Side-chain preferences of a minibinder against the methyltransferase TrmJ

The surface covered by the binder was a largely helical patch near the C-terminus of TrmJ, a tRNA (cytidine/uridine-2'-O-)-methyltransferase from Comamonadaceae. Nonpolar side chains lined its middle, with charged ones around the rim. All structures and binding effects described here were computed, and none was measured.

Target sequence: MQTRFVLIQTSHAGNVGGVARAMKVMGFDDLVLVQPRWANVLRREETIQRASGANDVLARARIVDTLDEALDGMSHLCATAMTPRDFGPPTRSPREHFTGLLGAGEPPGGVAFLFGSERFGMRNEDVYRCHVALSIPTAPGFGSLNLAAAVQLIAYDWRLALGGFEAPPVVADRAQADAKALSGMLDHLEQALVAVDFLDPAAPKKLMPRLNQLFNRAAPSDEEVHILRGVAKAMLQTAEKAKR

Starting binder, 70 residues: MTIEELEIAKQAKINLRTLLLNIIDIFQPHLGNKGLMTKSDEEFVRWLQEEAEALRIEIQALAAEIRRQQ

A model of the two together, with the target as the first chain:
Amino acid sequence: MQTRFVLIQTSHAGNVGGVARAMKVMGFDDLVLVQPRWANVLRREETIQRASGANDVLARARIVDTLDEALDGMSHLCATAMTPRDFGPPTRSPREHFTGLLGAGEPPGGVAFLFGSERFGMRNEDVYRCHVALSIPTAPGFGSLNLAAAVQLIAYDWRLALGGFEAPPVVADRAQADAKALSGMLDHLEQALVAVDFLDPAAPKKLMPRLNQLFNRAAPSDEEVHILRGVAKAMLQTAEKAKR
Amino acid sequence: MTIEELEIAKQAKINLRTLLLNIIDIFQPHLGNKGLMTKSDEEFVRWLQEEAEALRIEIQALAAEIRRQQ
């Protein structure tokens, strides 16, 4: 199944670069521009700078004269719209629509997401050609959404519907210890290590700075901090018994 | 050394080894994460592991000495 992003009459080079980056973050690379304001928009410095790391998406991108050319090979067309049109396709949120589309029988051969100009959005005649109008839910009274941001949200929801990417492992169910807790633990560990002659305060060999940096990166939980402090306490108690 | 003195020395080494093992366990999920752990960090964790192993051997020697005096 093919996924295409179509930008119709886009007027700002920075937004084209931002769209390419948003697409690549979600693993998409089929970008088509219909009648952009600048015929050389893909080569403009601002576009290239904003795409940063997504220049391969720009290199594959096409500029075409008509919407028909942009839609070649696409079987499911998604308009983007902030408000419903009287005679347009049904309006749905991206998540609502994608769940139904991929849960139905045979999936579409190609899905195209269509975005209008930054100032005027999509023309009614273009929306009327689509199977659905996607409306991103926003806070009441403030629905102005930048073009690249809209692409990012739709690309994210579409990637999730397709099965997503693996997220980094997360240590659920445990609160991360704050900086004060970590500092108190490190002071306690230092006292214990000195008390058992593992750390010589006259020649510390940077043990405590190395532990501090590693713990900062490892981000231990409150429970892990409590365990280490309990061991440090036991070390101090045993060292005191040895002095008697 | 008395048996009591040997038991205290053994417990001190057990406590230190427990500390080192708990520190190693906190870092274990992050080993191999190039964005989080440097080569120097991995060498430091390996050093902690070597210190914990040395302590295990010392604890065994103290346990054997205590048993011999009983």
């Amino acid at each position: 199944m093919q996924t295409r992003f179509v930008l119709i009459q886009t007027s700002h080079a920075g937004n084209v670069g931002g769209v390419a980056r948003a697409m690549k973050v979600m693993g998409f690379d089929d970008l088509v521009l219909v009648q952009p304001r600048w015929a050389n928009v893909l080569r403009r410095e601002e576009t290239i700078q904003r795409a940063s790391g997504a220049n391969d998406v720009l290199a594959r991108a096409r500029i075409v004269d008509t919407l028909d050319e942009a839609l070649d090979g696409m079987s499911h067309l998604c308009a983007t719209a902030m408000t419903p049109r009287d005679f347009g396709p049904p309006t749905r949120s991206p998540r609502e629509h994608f769940t139904g589309l991929l849960g139905a029988g045979e999936p579409p051969g190609g899905v195209a997401f269509l975005f209008g100009s930054e100032r005027f959005g999509m023309r009614n005649e273009d929306v009327y050609r689509c199977h659905v109008a996607l409306s991103i839910p926003t806070a009441p009274g403030f629905g102005s959404l930048n073009l690249a941001a809209a692409v990012q949200l739709i690309a994210y929801d579409w990637r999730l519907a397709l099965g997503g990417f693996e997220a980094p492992p997360v240590v659920a169910d445990r609160a991360q210890a704050d900086a004060k807790a970590l500092s108190g633990m490190l002071d306690h560990l230092e006292q214990a290590l000195v008390a058992v002659d593992f750390l010589d305060p006259a020649a510390p060999k940077k043990l405590m700075p190395r532990l501090n940096q590693l713990f900062n990166r490892a981000a231990p939980s409150d429970e892990e901090v409590h365990i280490l402090r309990g061991v440090a306490k036991a070390m101090l108690q045993t060292a005191e018994k040895a002095k008697r | 050394m008395t048996i009591e003195e040997l038991e205290i020395a053994k417990q001190a080494k057990i406590n230190l080894r427990t500390l080192l093992l708990n520190i190693i366990d906190i870092f274990q999920p992050h080993l191999g994460n190039k964005g989080l752990m440097t080569k120097s960090d991995e060498e430091f964790v390996r050093w902690l592991q070597e210190e914990a192993e040395a302590l295990r051997i010392e604890i065994q020697a103290l346990a054997a000495e205590i048993r011999r005096q009983q």

The binder laid two helices on this patch. The first ran from target Ala242 across Val231 to Phe215, and the second covered Leu207, Leu214 and Phe198. Each candidate carried one or more swaps in the binder and was compared with the reference, the best design up to that point.

Ala12Tyr + Asn15Gln + Asp41Asn greatly reduced predicted binding. In the reference, Ala12 grazed target Thr238, Asn15 hydrogen-bonded to Thr238 and the Ala234 backbone, and Asp41 formed a salt bridge with Arg217. The candidate had no reliable pose, so its contacts were unknown. Crowding by tyrosine, the longer amide or the lost charge could each have contributed.

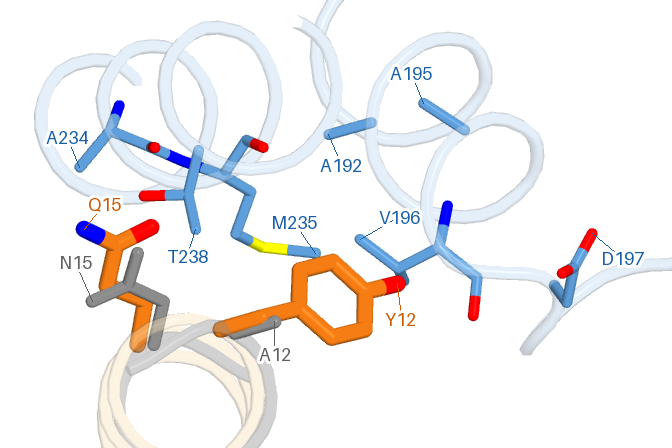
Ala12Tyr and Asn15Gln overlaid on the reference pose near target Val196, Ala234 and Thr238, with old side chains gray, new ones orange and target residues blue. In every panel, a dashed line is a polar contact in that particular model; some don't hold up in repeat predictions, and the text doesn't count them.

Ala12Ile + Asn15Ser + Glu51Asp ranked lower than the reference and could not be placed with confidence. Serine may have been too short for the hydrogen bonds of Asn15, and aspartate for the contact of Glu51 with target Phe198, while isoleucine added bulk near Thr238.

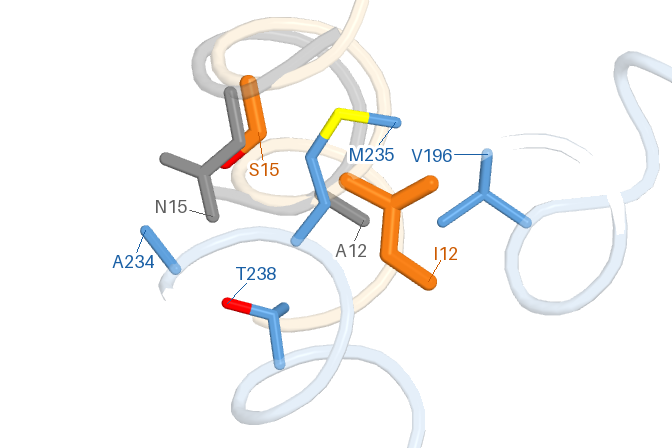
Ala12Ile and Asn15Ser beside target Val196, Ala234, Met235 and Thr238.

Leu19Phe + Asn22Gln + Glu51Asp was predicted to be severely damaging. Leu19 had nestled among target Leu189, Leu193, Val231 and Met235, whereas Asn22 only brushed Ile227, Leu228 and Val231. Enlarging the enclosed leucine was a plausible cause, but this candidate, whose pose was uncertain, did not separate the swaps.

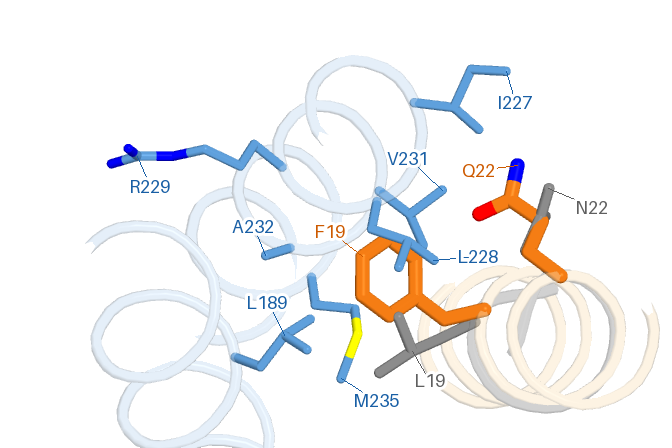
Leu19Phe and Asn22Gln overlaid on the reference pose near target Leu189, Leu228, Val231 and Met235.

With Ile23Phe + Phe44His + Glu51Asp, predicted binding fell sharply and no dependable pose emerged. Ile23 had rested on target Leu211 and Phe215, and Phe44 on Leu207, Arg210, Leu211 and Leu214. A smaller, more polar histidine may have suited that greasy surface poorly, although the other swaps could also have mattered.

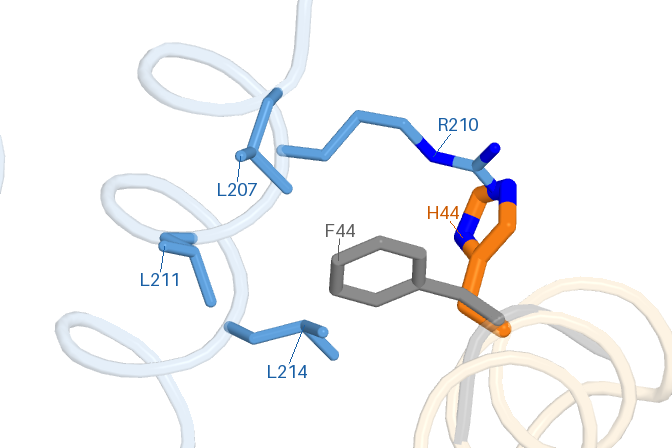
Phe44His overlaid on the reference pose among target Leu207, Arg210, Leu211 and Leu214.

Ile26His alone scored far below the reference. The isoleucine had lain against target Phe215, Glu224 and Leu228, and the candidate's placement was unresolved. A flat, polar ring was probably a poor substitute for a branched hydrocarbon between the phenylalanine and the leucine.

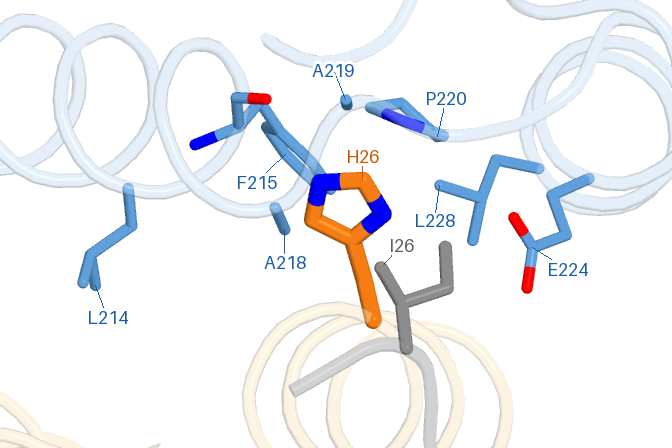
Ile26His overlaid on the reference pose near target Phe215, Glu224 and Leu228.

Leu19Phe by itself was predicted to weaken binding greatly, and it too lacked a trustworthy pose. Since phenylalanine is also hydrophobic, the pocket between target Leu189, Leu193, Val231 and Met235 appeared to select for size and shape. This swap could have accounted for the earlier loss with Asn22Gln and Glu51Asp.

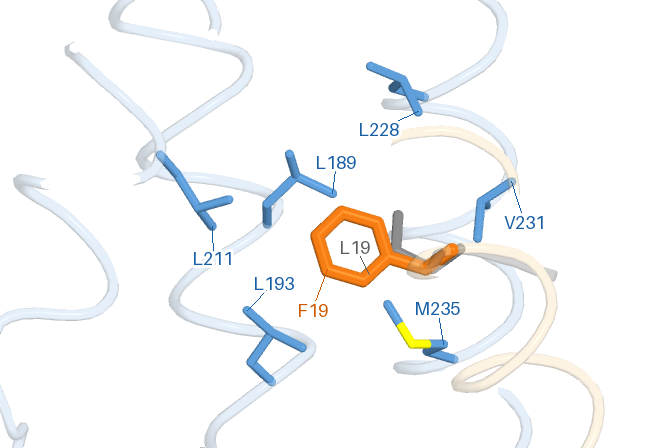
Leu19Phe among target Leu189, Leu193, Val231 and Met235.

Leu19Asn + Phe27Leu + Met37Gln ranked much lower, with no settled binding mode. Asparagine would have put an amide in the same nonpolar pocket. Leucine offered less surface than Phe27 had presented to target Leu214, Phe215 and Ala218, and glutamine was more polar than the methionine that had met Leu214. Their separate costs were unknown.

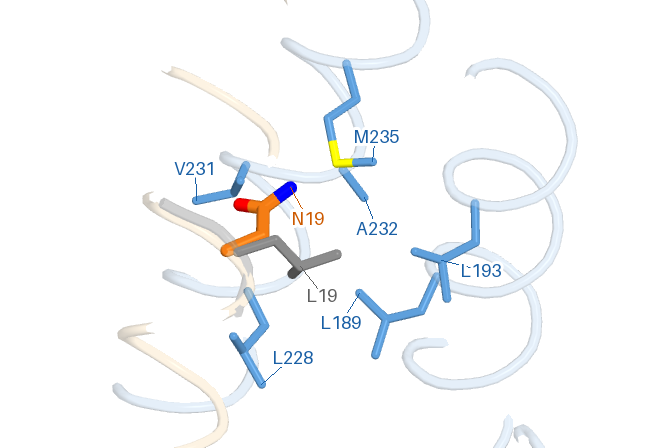
Leu19Asn overlaid on the reference pose near target Leu189, Leu193, Val231 and Met235.

Predicted binding was strongly reduced by Ile8Phe. Ile8 had leaned on target Ala242 at one end of the interface, and the candidate was not reliably positioned. The ring may have fitted badly against the target helix, but so modest a contact did not readily explain so large a loss.

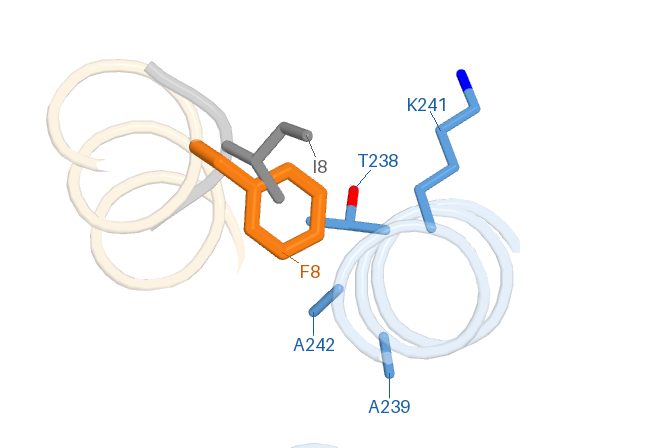
Ile8Phe beside target Thr238, Lys241 and Ala242.

Asn22Val + Glu51Asp + Ala54Gln was predicted to be highly damaging and left the pose in doubt. Asn22 had only skimmed the target, Glu51 had touched Phe198, and Ala54 had made no lasting contact. Every candidate containing Glu51Asp had now ranked lower, but always alongside other swaps, so its role remained unproven.

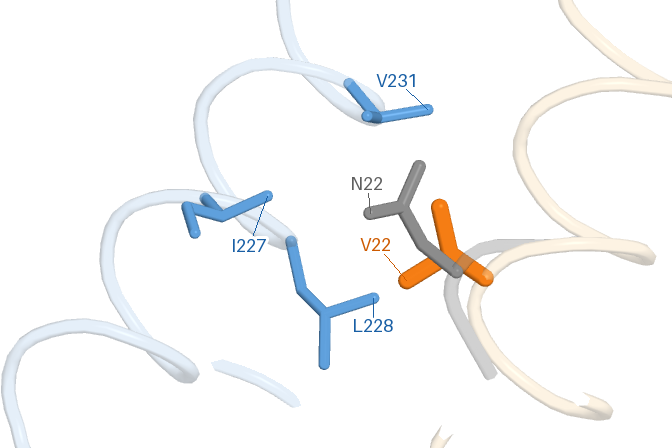
Asn22Val near target Ile227, Leu228 and Val231.

Ile23Val scored below the reference, again without a credible pose. Valine is only a methylene group smaller than isoleucine, which suggested that the full side chain was needed to pack well against target Leu211 and Phe215.

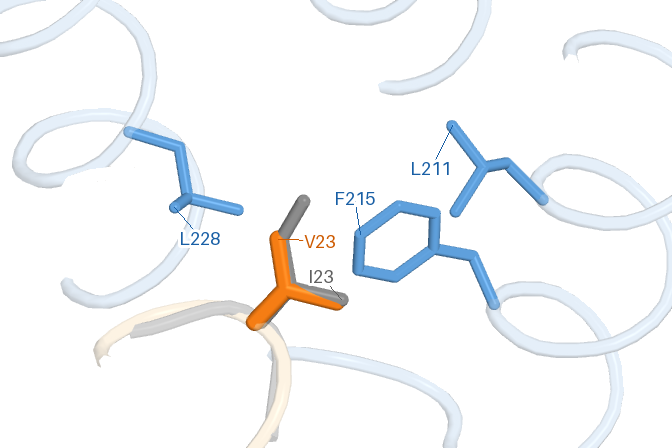
Ile23Val facing target Leu211, Phe215 and Leu228.

Ala12Ser greatly improved predicted binding and became the reference. Serine kept the light contact with target Thr238 and also grazed Val196, while binder Ile23 gained packing against Leu228. No hydrogen bond from serine to the target appeared, and these small changes did not fully explain the gain. A small residue may have suited this position, although tyrosine and isoleucine had been tried only in combinations.

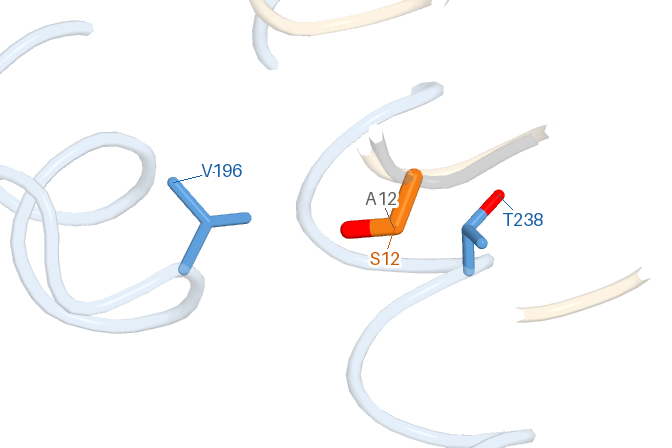
Ala12Ser beside target Val196 and Thr238.

Asn15Ile + Met37Tyr + Phe44Met ranked far below the new reference and could not be confidently placed. Isoleucine could not make the side-chain hydrogen bonds of Asn15 to target Ala234 and Thr238. Methionine removed the ring lying over Leu207, Leu211 and Leu214, and tyrosine added bulk to the binder's loop near Leu214. Any of these might have been responsible.

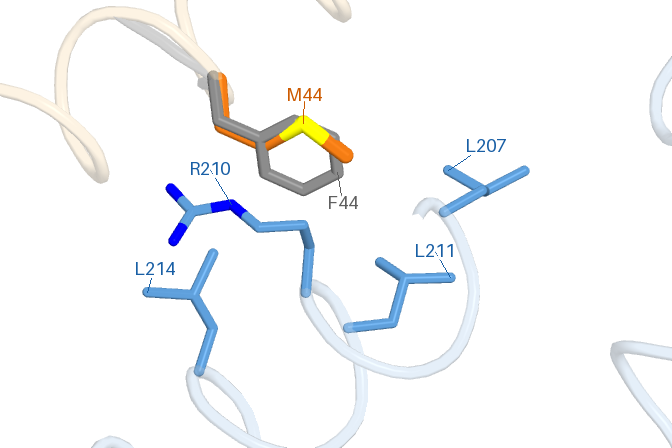
Phe44Met overlaid on the reference pose among target Leu207, Arg210, Leu211 and Leu214.

Gln69Arg left predicted binding essentially unchanged and was not kept. Neither residue made a stable target contact from the end of the second helix, which probably explained the tolerance. Elsewhere, binder Leu16 gained a contact with target Met235 to no evident benefit.

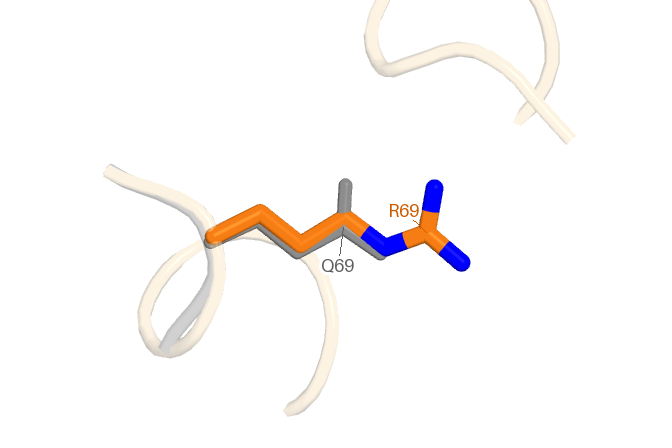
Gln69Arg, with no target residue near enough to be drawn.

Leu55Ala was predicted to be tolerated, ranking about level with the reference, which was retained. Neither side chain engaged the target. Binder Leu16 lost its contact with target Val196 and Ile23 its contact with Leu211, so neither appeared indispensable in this setting.

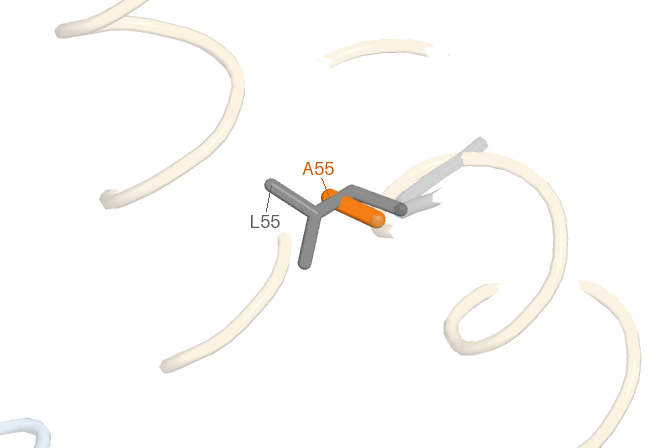
Leu55Ala, with no target residue within drawing range.

Pro29Lys + Glu50Asp + Leu55Ala was predicted to strengthen binding greatly and became the reference. Pro29 had made no persistent target contact, but Lys29 formed a salt bridge with Glu224, despite lying near the like charge of Arg174. Binder His30 gained packing and a hydrogen bond with Glu224, and Phe27 exchanged target Ala218 for Leu211. The contacts lost with Leu55Ala alone were lost again, and positions 50 and 55 stayed clear of the target. Lysine was the likeliest contributor, perhaps also because removing proline restored a backbone hydrogen-bond donor to the helix, but it was never tested alone.

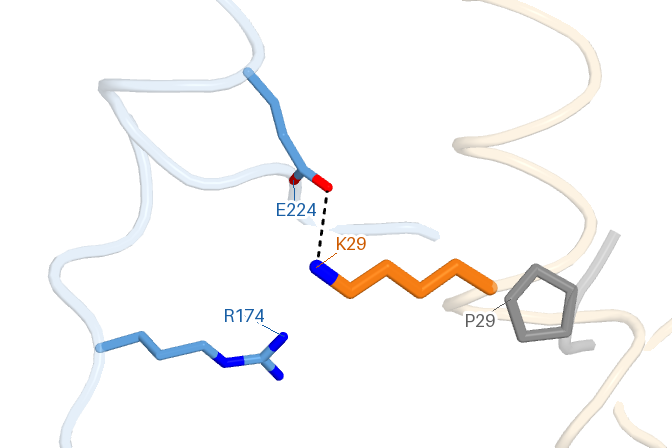
Pro29Lys near target Arg174 and Glu224, with the previous binder overlaid on the new pose.

The best design overall therefore carried Ala12Ser + Pro29Lys + Glu50Asp + Leu55Ala. It ranked far above the start and had a confidently predicted interface.

Final binder: MTIEELEIAKQSKINLRTLLLNIIDIFQKHLGNKGLMTKSDEEFVRWLQDEAEAARIEIQALAAEIRRQQ

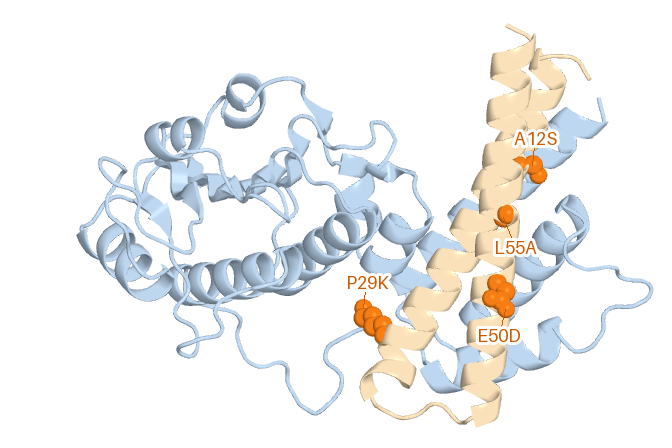
The final complex, with the target pale blue, the binder pale orange and side chains that differ from the start as orange spheres.

Overall, the predictions favored a closely fitted nonpolar core. Single swaps supported leucine at binder position 19, in the pocket of target Leu189, Leu193, Val231 and Met235, isoleucines at 23 and 26 against Phe215 and Leu228, and isoleucine at 8 near Ala242. Binder Phe27 and Phe44 covered target Leu211 and Leu214, Asn15 hydrogen-bonded to Ala234 and Thr238, and Asp41 paired with Arg217, although these were replaced only in combinations. Leu16, Leu20, Trp47 and Glu51 met target Phe198.

The modelled gains came around this core, from a small serine at position 12 and from a combination that set Lys29 and His30 against target Glu224. Positions 55 and 69 tolerated the swaps tried. The predictions argued against phenylalanine at 8 or 19, histidine at 26 and a shorter side chain at 23, and, less certainly, against giving up the hydrogen bonds of Asn15 or the salt bridge of Asp41.